Changing an antibody Fv against a Marinomonas YqcC family protein

The target is a YqcC family protein from Marinomonas: METYHKLADLLLELETVLRKMDLWEMEVPTKEDLLSQEPFCIDTLSFLQWLKFILLPNFKMMIEQSVPLPTQCNISPMAEEYFTGETWKHRQVNSIIQSIKDIDELLSSTDNV

The starting Fv, numbered sequentially along each chain, is: VH: QVQLVQSGAEVKKPGSSVKVSCKASGGKFLFYGLSWVRQAPGQGLEWMGWIGNKYIKANYAQKFQGRVIITADESSNTAYMELNSLKSEDTAVYYCAKIRFHNFLDNIMGVNTFEDIWGQGTMVTVSS VL: DIVLTQTPLSLPVSLGDQASISCRSSQSLLSSNGNDYLHWYLQKPGQSPKLLIYKGSNRFSGVPDRFSGSGSGTDFTLKISRVEAEDLGVYFCSQDSHRSPQTFGAGTKLELK

This is the structural model for those sequences.
């Protein structure tokens, strides 16, 4: 219960950061793009698309359905790799990366209770 | 390990409908999708459609659009395929199978799995 | 839709023979990430299909090493180095590129002479 509330808050924080940085509006993926079998849908989605159309909906659904949450979460290495690109060198992306690290830490520090 | 168990064989009259169930155990199907494939006697496999999670609605092969309804009951972890206006050429074994789109939990947990999960098949015979 | 053409449709063999089955796709199955979304299945009488090879050449868990897959793009081959009795049945190629509906080859029946 408490972990679900904390996760919900962190998901809202991630969405809020993306909106404040004007990164929330993006091209909507096709249905087929969302069905990629590759890690992070790397062949069909940008990492930002993966956050908006895969990560957020899936965690929200897990909270709504009270499904056991994973006890290992390791999204931040992908976030760090994505945001080291030339496109981002002059932007303050640390808040996005930190929001994702907070999710990783919450889930990875939680025992099954 | 996800396991898929389908409902039993059925014998139907032309013009009627059939509804085949596919119950998943060992994991919630809302983190993966279920595909429906049929095989007429002595014939190859034919994709009918699939259903994804809450945010990815059912999709149907053009051949079956308007006759097939694929639904899911999340509380019972069961998907259903309903085929209407049955004809003798609809006589086939109907399979549900886990589809391989993104594996959200594997990404989150930093693991990489590859699975091949099919139901046992449901024979539907349409005869007058 | 992507059409998969298998040859031969029937392949009579003796136990211990090498067998080779071809699958040709009407469109390239090679993605920009270097993966081919072409898979091989064996269906024994009265059973559901079982995966043998995924993504062109990767042997699925528990599949004997006498099975190998090769090819890329539009032309794919499944080879069995020494046919055993348990290998008899119908072999299907399948694609799930997720950019079109899943499709299957017509099948190749591997049977004793």
């Amino acid at each position: 219960m408490e972990t679900y509330h904390k996760l919900a808050d962190l998901l809202l924080e991630l969405e809020t950061v993306l909106r404040k940085m004007d990164l929330w509006e993006m091209e909507v993926p096709t249905k087929e793009d969302l069905l990629s079998q590759e890690p992070f849908c790397i062949d069909t989605l940008s990492f930002l698309q993966w956050l908006k159309f895969i990560l957020l909906p899936n965690f929200k659904m897990m909270i709504e359905q009270s499904v056991p949450l994973p006890t290992q979460c390791n999204i931040s290495p992908m976030a760090e790799e994505y945001f080291t690109g030339e496109t981002w060198k002059h932007r303050q992306v640390n808040s996005i990366i930190q929001s994702i690290k907070d999710i990783d830490e919450l889930l990875s520090s939680t025992d099954n209770v | 390990q996800v396991q898929l168990v389908q409902s039993g064989a059925e014998v139907k009259k032309p013009g009627s409908s059939v509804k085949v169930s596919c119950k998943a155990s060992g994991g919630k199907f809302l983190f993966y999708g279920l595909s429906w494939v049929r095989q007429a006697p002595g014939q190859g496999l034919e994709w009918m459609g699939w259903i994804g999670n809450k945010y990815i609605k059912a999709n149907y092969a053009q051949k079956f659009q308007g006759r097939v309804i694929i639904t899911a009951d999340e509380s019972s972890n069961t998907a259903y395929m309903e085929l209407n206006s049955l004809k003798s050429e609809d006589t086939a074994v109907y399979y549900c199978a886990k589809i391989r789109f993104h594996n959200f939990l594997d990404n989150i947990m930093g693991v990489n799995t590859f699975e091949d999960i099919w139901g046992q098949g449901t024979m539907v015979t349409v005869s007058s | 839709d992507i059409v998969l053409t298998q040859t031969p449709l029937s392949l009579p063999v003796s136990l211990g023979d090498q067998a080779s089955i071809s699958c040709r796709s009407s469109q390239s199955l090679l993605s920009s990430n270097g993966n081919d979304y072409l898979h091989w299945y064996l269906q024994k009488p009265g059973q559901s299909p079982k995966l043998l090879i995924y993504k062109g050449s990767n042997r699925f868990s528990g599949v004997p090493d006498r099975f190998s897959g090769s090819g890329s793009g539009t032309d794919f081959t499944l080879k069995i180095s020494r046919v055993e009795a348990e290998d008899l049945g119908v072999y299907f190629c399948s694609q799930d590129s997720h950019r079109s509906p899943q499709t299957f080859g017509a099948g190749t029946k591997l049977e004793l002479k």

All structures and binding outcomes here are computed predictions, not laboratory measurements.

Mutant 1. Q: Can VH Phe104Asp with VL Ser32Gln and His98Asn be regarded as beneficial for engaging the target? A: No, the set is predicted to be detrimental, and the starting design remains the current lead. VH Phe104, in CDR-H3, rests against target Trp50, Ile54, Leu55, Asn58 and Phe59, while neither VL residue makes a steady contact. The mutant cannot be placed reliably on the target, probably because a small, charged aspartate suits this mostly hydrophobic helical patch poorly.

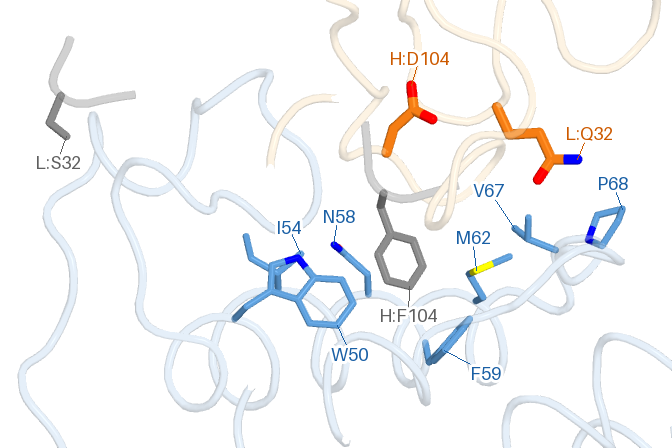
VH Phe104Asp and VL Ser32Gln, with old side chains in gray, new ones in orange, and target residues including Trp50, Ile54 and Phe59 in blue. These views use one predicted model apiece and draw its polar contacts as dashes; a bond that most other predictions lack is treated as absent in the text.

Mutant 2. Q: Does a mutant with VH Phe104Tyr plus VL Tyr37Leu and Arg99Leu bind better or worse than the current lead? A: Worse; predicted binding drops. No dependable binding position emerges. Of the three original residues, only VH Phe104 holds the target steadily, so its patch may disfavor even an added hydroxyl, although the VL changes could act indirectly.

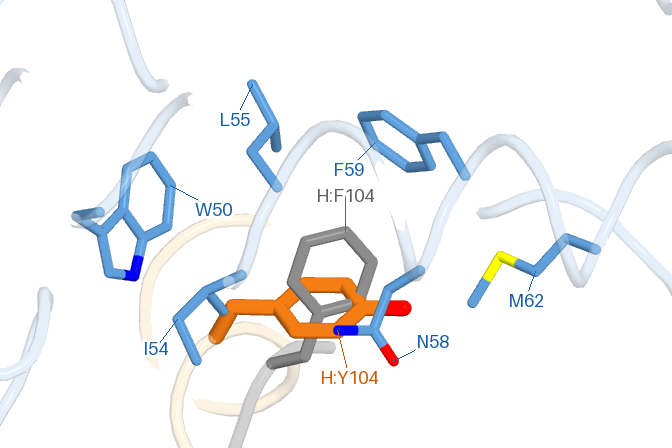
VH Phe104Tyr, shown with target Trp50, Ile54, Leu55 and Phe59.

Mutant 3. Q: Do VH Phe31Ile and Met109Ile with VL His98Val reduce binding? A: Yes, they are predicted to reduce it. VH Met109 in CDR-H3 lies against target Pro70 and Gln72, and the other two positions have no lasting contact. The mutant's placement is uncertain. Isoleucine branches close to the backbone and may fit this target loop less well than flexible methionine.

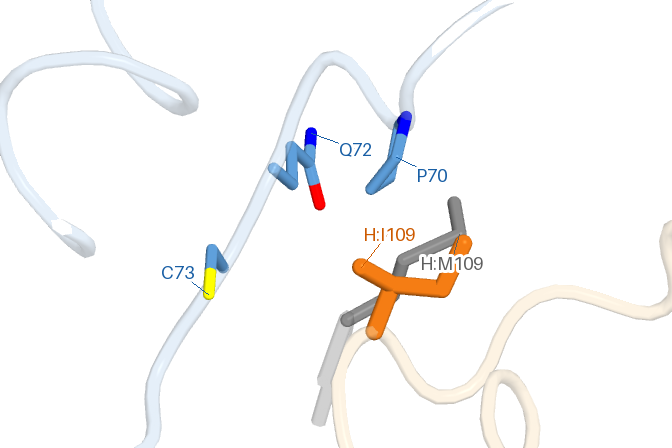
VH Met109Ile, shown with target Pro70, Gln72 and Cys73.

Mutant 4. Q: With VH Lys28Thr and Asn103Arg, does the Fv still hold the target as well as before? A: Yes, and even better in the prediction, so this becomes the current lead. Neither original residue has a steady contact. Now VH Arg103 in CDR-H3 lies along target Gln37 and hydrogen-bonds to its backbone, while VH Thr28 grazes target Gln65. The Fv shifts, adding a hydrogen bond from VL Ser32 to target Glu38 and a salt bridge from VL Arg99 to target Asp43. VH Arg100 leaves target Gln37, and VH Asn107 loses its bond to the target Phe40 backbone. Arginine's reach plausibly helps, but neither change is tested alone.

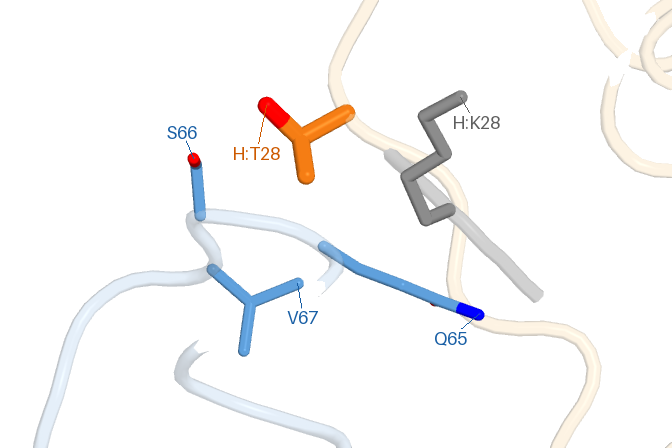
VH Lys28Thr, with the old binder laid onto the new pose, shown with target Gln65, Ser66 and Val67.

Mutant 5. Q: If VH Ile108Val and VL Tyr37Arg were the only differences from the current lead, would binding remain the same? A: No, it is predicted to decrease sharply. VH Ile108 in CDR-H3 nestles against target Trp50, Phe59 and Ile75, and its backbone hydrogen-bonds to that of target Asn74. The mutant has no reliable placement. Valine may underfill this hydrophobic site, or arginine may disturb CDR-L1, where VL Tyr37 has no steady target contact.

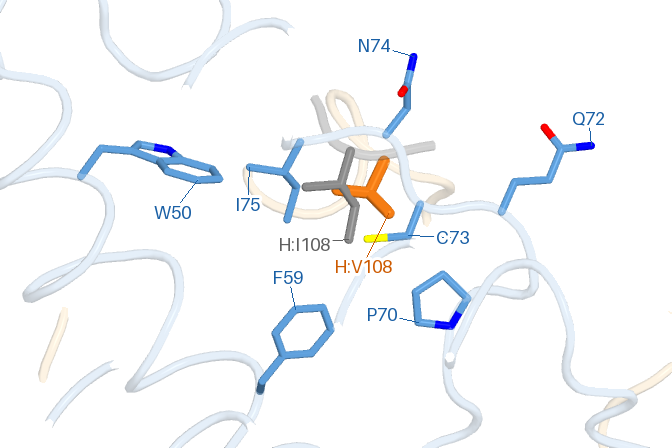
VH Ile108Val, shown with target Trp50, Phe59, Asn74 and Ile75.

Mutant 6. Q: Is the binder improved by VH Met109Gln with VL Ser31Asn and Asn33Tyr? A: It appears so; predicted binding rises, and all three are carried forward. VH Gln109 keeps methionine's contact with target Pro70 but not Gln72. In CDR-L1, VL Asn31 trades serine's bond to the target Gln37 backbone for hydrogen bonds to target Glu38 and Asp43. VL Tyr33 leans on target Glu38 and Ile42, where asparagine only brushed Pro39. The Fv shifts, bringing VH Phe101 onto target Gln37 and breaking the VL Arg99 salt bridge. Broader coverage of this acidic target loop may outweigh the losses.

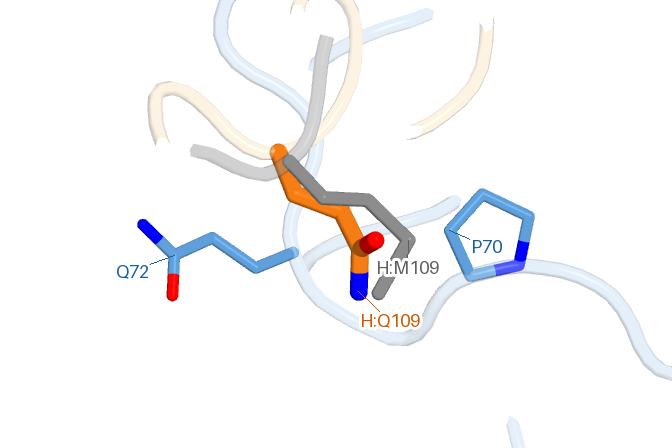
VH Met109Gln, shown with target Pro70 and Gln72.

Mutant 7. Q: Can VH Tyr32Leu and Ile108Trp with VL Ser32Asn be regarded as beneficial? A: No, they are predicted to be highly detrimental. In the current lead, VH Ile108 sits among target Phe59, Pro70, Cys73 and Ile75, VH Tyr32 skims target Asn58, and VL Ser32 bonds to the target Asp43 backbone. No convincing complex emerges for the mutant. Tryptophan may be too bulky for the isoleucine's site, though its effect is not isolated.

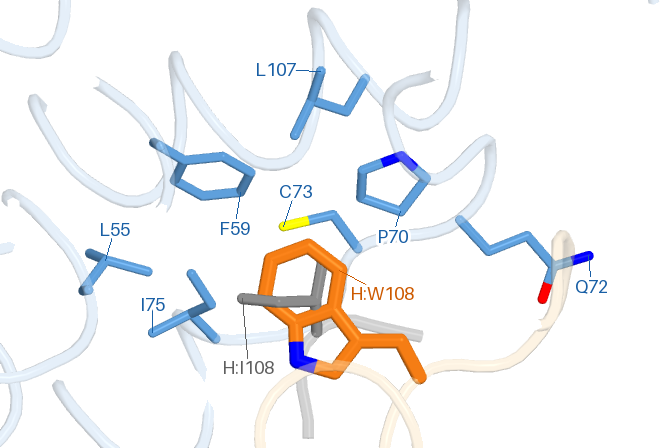
VH Ile108Trp, shown with target Phe59, Pro70, Cys73 and Ile75.

Mutant 8. Q: Would a mutant with VH Ile108Gln plus VL Tyr37Arg and Asp96Leu bind better or worse than the current lead? A: Far worse; predicted binding drops steeply. Its placement is unresolved. Glutamine brings a polar amide to the hydrophobic site of VH Ile108. The VL changes also remove hydrogen-bonding side chains, since VL Tyr37 now bonds to target Glu38 and VL Asp96 to target Gln37. Any of the three could be responsible.

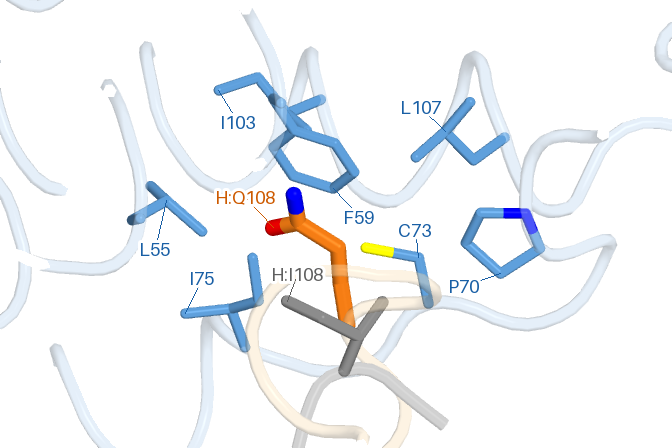
VH Ile108Gln, laid onto the earlier design's pose, shown with target Phe59, Pro70, Cys73 and Ile75.

Mutant 9. Q: Do VH Lys54Leu and Lys57Leu with VL His98Leu reduce binding? A: No, they are predicted to increase it, and this becomes the current lead. In CDR-H2, neither lysine engages the target steadily; VH Leu54 now meets target Pro57 and Asn58, while VH Leu57 stays free. VL Leu98 in CDR-L3 keeps histidine's contact with target Leu35 but gives up Glu32 and Thr44. As the Fv shifts, VH Phe31 gains target Asn58, Met62 and a backbone hydrogen bond to Gln65, while some contacts lapse, including VH Trp50 with target Leu35. A nonpolar side chain probably suits the surface at target Pro57 better than lysine does.

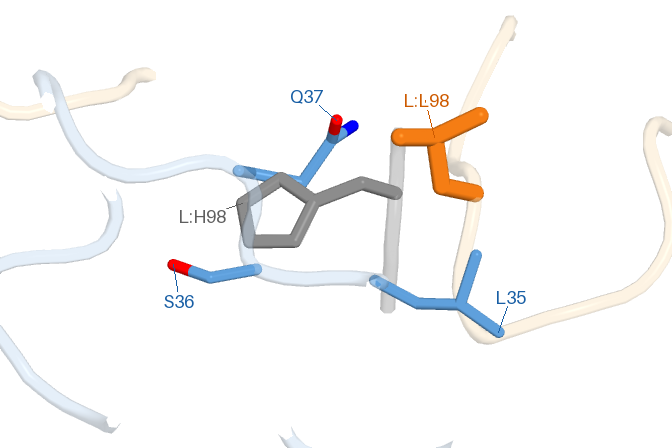
VL His98Leu, with the old binder laid onto the new pose, shown with target Leu35, Ser36 and Gln37.

Mutant 10. Q: With VH Phe104Asn and Asn107Lys plus VL Tyr37Gln, does the Fv still hold the target as well? A: No, it is predicted to hold on far less well. In the current lead, VH Asn107 rests on target Pro39 and Phe40 and again bonds to the Phe40 backbone, while VL Tyr37 only grazes target Gln37. The mutant cannot be positioned with confidence. Losing the VH Phe104 ring is a likely cause, and lysine may be too long to reproduce asparagine's bond.

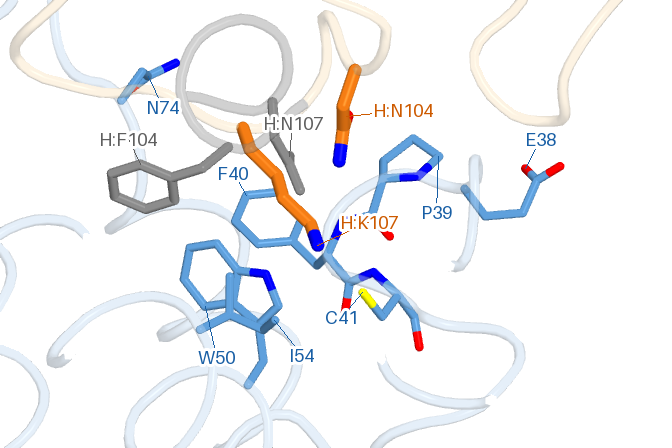
VH Phe104Asn and Asn107Lys, laid onto the earlier design's pose, shown with target Pro39, Phe40, Trp50 and Ile54.

Mutant 11. Q: If VH Phe104Glu and Asn107Ser with VL Ser32Arg were the only differences, would binding remain the same? A: No, it is expected to fall greatly. No trustworthy complex results. Glutamate puts charge where VH Phe104 meets the hydrophobic patch, serine may fall short of target Phe40, and arginine may disrupt the hydrogen bonds between VL Ser32 and target Glu38. Offering an acidic loop a positive charge does not rescue this combination.

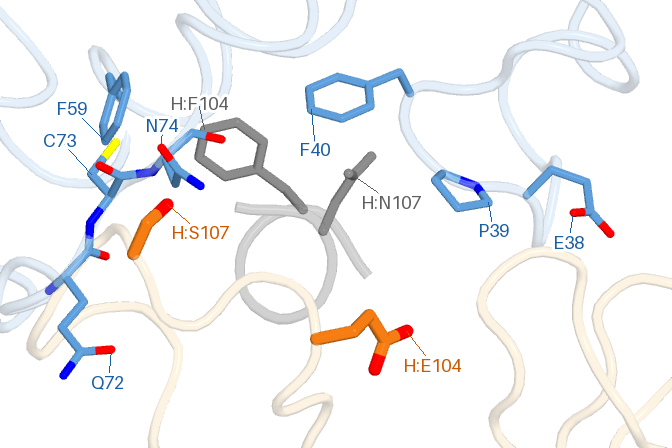
VH Phe104Glu and Asn107Ser, laid onto the earlier design's pose, shown with target Pro39, Phe40 and Phe59.

Mutant 12. Q: Is the binder improved by VH Leu30Ser and VL Ser97Leu? A: It appears not; predicted binding worsens greatly. VH position 30 in CDR-H1 goes from brushing target Met61 and Gln65 to brushing Gln65 and Val67, and VL position 97 grazes target Gln37 either way. These light contacts do not explain the drop. The effect may be indirect: VH Phe31 loses target Asn58 and its bond to Gln65, and VH Leu105 leaves target Pro70, although VH Arg103 gains bonds to the target backbone.

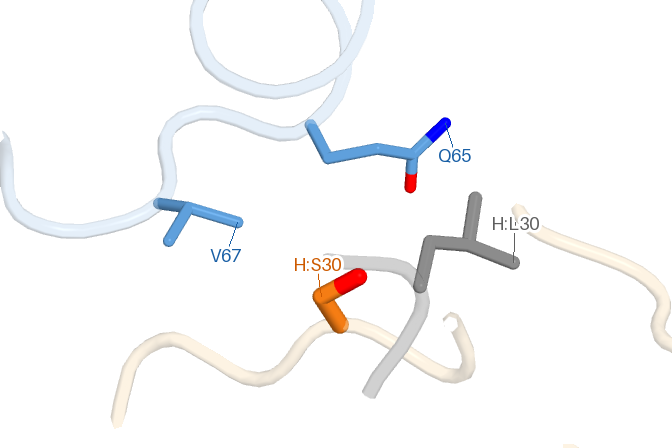
VH Leu30Ser, with the old binder laid onto the new pose, shown with target Gln65 and Val67.

Mutant 13. Q: Can VH Leu105Gln and VL Tyr33Thr be regarded as beneficial? A: No, they are predicted to be strongly detrimental. VH Leu105 in CDR-H3 presses against target Met62 and Pro70, whereas glutamine only skims them and Pro68. VL Tyr33 rests on target Pro39, whereas threonine has no steady contact. The hydrogen bond from VH His102 to target Asn58 also disappears. Both changes give up nonpolar packing, which probably accounts for the decline.

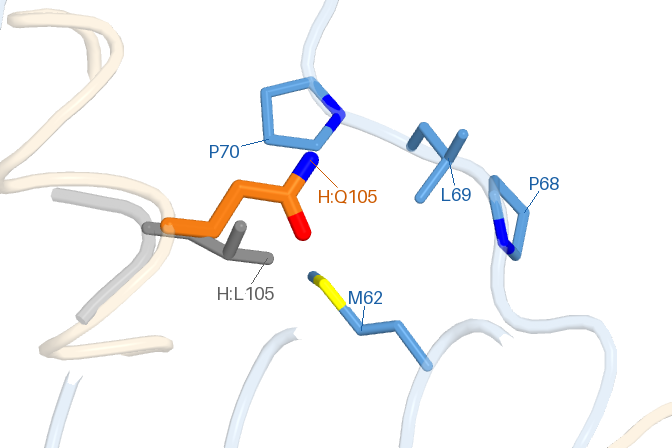
VH Leu105Gln, shown with target Met62, Pro68 and Pro70.

Mutant 14. Q: Does a mutant with VH Thr28Leu, Phe104Gly and Ile108Glu bind better or worse than the current lead? A: Much worse, by prediction. Its position on the target is undetermined. Glycine removes the ring at VH 104 and glutamate charges the hydrophobic site at VH 108, probably undoing both contacts with target Trp50 and Phe59. Replacing VH Thr28, which now lies against target Gln65 and Val67, has no separable effect here.

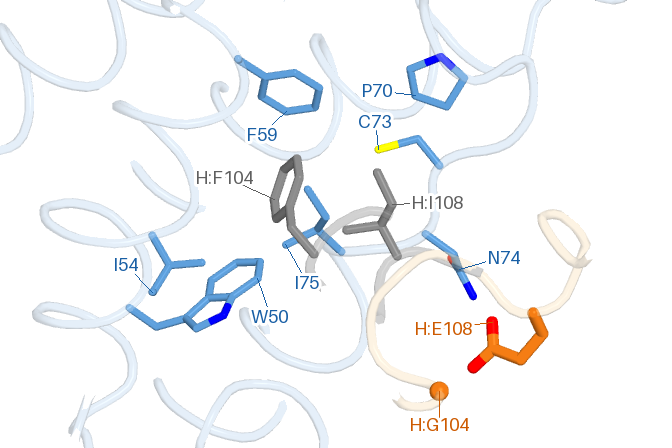
VH Phe104Gly and Ile108Glu, laid onto the earlier design's pose, shown with target Trp50, Ile54, Phe59 and Ile75.

Mutant 15. Q: Do VH Arg103Ser and VL Ser32Ile reduce binding? A: Yes, they are predicted to reduce it greatly. VH Arg103 hydrogen-bonds to target Gln37, but serine merely brushes Ser36 and Gln37. VL Ile32 rests on target Asp43 in place of serine's hydrogen bonds to Glu38. The Fv shifts, and VH Phe31 and Leu54 lose contacts too. Polar bonds to this target loop may help orient the whole binder.

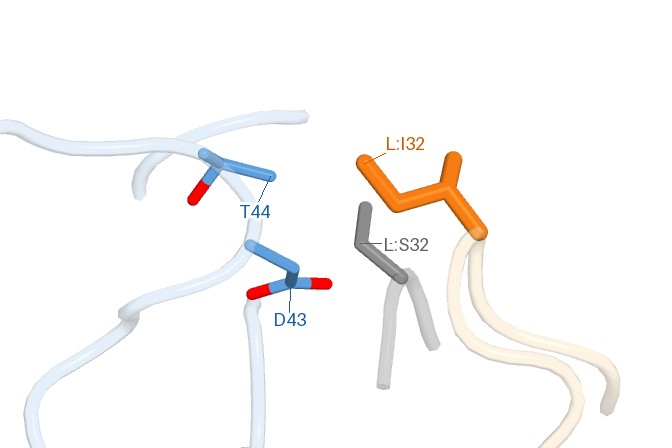
VL Ser32Ile, with the old binder laid onto the new pose, shown with target Asp43 and Thr44.

Mutant 16. Q: With VH Phe31Asp and Tyr55Leu, does the Fv still hold the target as well? A: No, its predicted hold is far weaker. VH Phe31 covers target Asn58, Met61, Met62 and Val67, and its backbone bonds to Gln65; aspartate retains only Met61 and Val67. In CDR-H2, VH Leu55 still meets target Leu34 but lacks tyrosine's hydrogen bond to the target Phe53 backbone. VH Leu105 also loses target Met62. The smaller replacements seem unable to cover this helical face as the rings do.

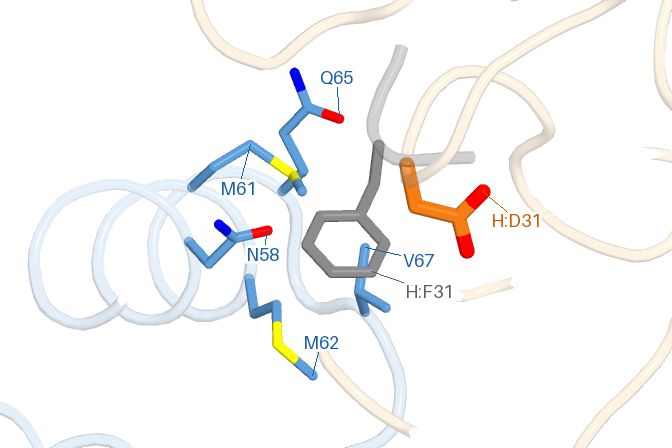
VH Phe31Asp, shown with target Asn58, Met61, Met62, Gln65 and Val67.

Mutant 17. Q: If VH Leu30Tyr and Gly110Leu were the only differences, would binding remain the same? A: No, it is predicted to increase, and both are kept. VH Leu110 in CDR-H3 settles against target Gln72, which glycine hardly reaches. VH Tyr30 brushes target Met61 and Gln65, just as leucine does. The added packing may explain the gain, though it is not tested alone, and it comes as VH Phe31 loses its bond to target Gln65 and VH Leu105 leaves target Pro70.

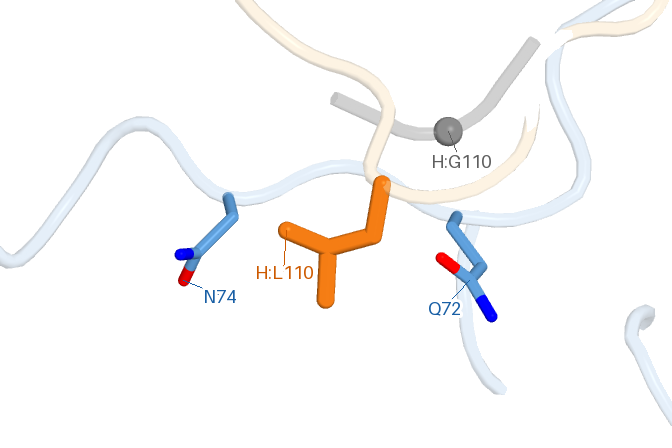
VH Gly110Leu, shown with target Gln72 and Asn74.

Mutant 17 is the best design overall, with a confidently modelled interface and far better predicted binding than the start. It carries VH Lys28Thr, Leu30Tyr, Lys54Leu, Lys57Leu, Asn103Arg, Met109Gln and Gly110Leu, with VL Ser31Asn, Asn33Tyr and His98Leu.

Its sequence is: VH: QVQLVQSGAEVKKPGSSVKVSCKASGGTFYFYGLSWVRQAPGQGLEWMGWIGNLYILANYAQKFQGRVIITADESSNTAYMELNSLKSEDTAVYYCAKIRFHRFLDNIQLVNTFEDIWGQGTMVTVSS VL: DIVLTQTPLSLPVSLGDQASISCRSSQSLLNSYGNDYLHWYLQKPGQSPKLLIYKGSNRFSGVPDRFSGSGSGTDFTLKISRVEAEDLGVYFCSQDSLRSPQTFGAGTKLELK

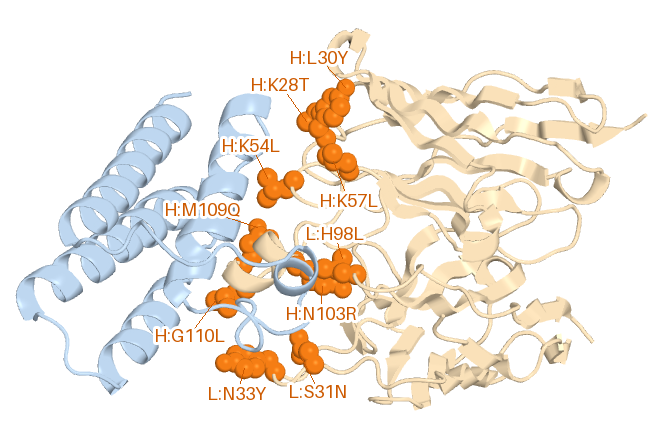
The whole final complex, with the target pale blue, the binder pale orange, and side chains that differ from the start as orange spheres.

Every mutant combines changes, so preferences at single positions are inferred. The predictions favor a hydrophobic core from CDR-H3: VH Phe104 against target Trp50, Ile54, Leu55 and Phe59, VH Ile108 against target Trp50, Phe59, Cys73 and Ile75, and VH Leu105 on target Met62. Around it, they favor aromatic rings at VH 31 and 55, leucines at VH 54 and 110, and an unbranched side chain at VH 109. Along the target loop from Gln37 to Phe40, they favor hydrogen-bonding partners at VH Arg103, VH Asn107, VL Asn31 and VL Ser32, with VL Tyr33 covering target Pro39.

The predictions argue against adding polarity or charge to the core, resizing VH 104 or 108, or removing the side chains that bond to target Gln37 and Glu38. They favor keeping that core intact and building new contacts from its edges.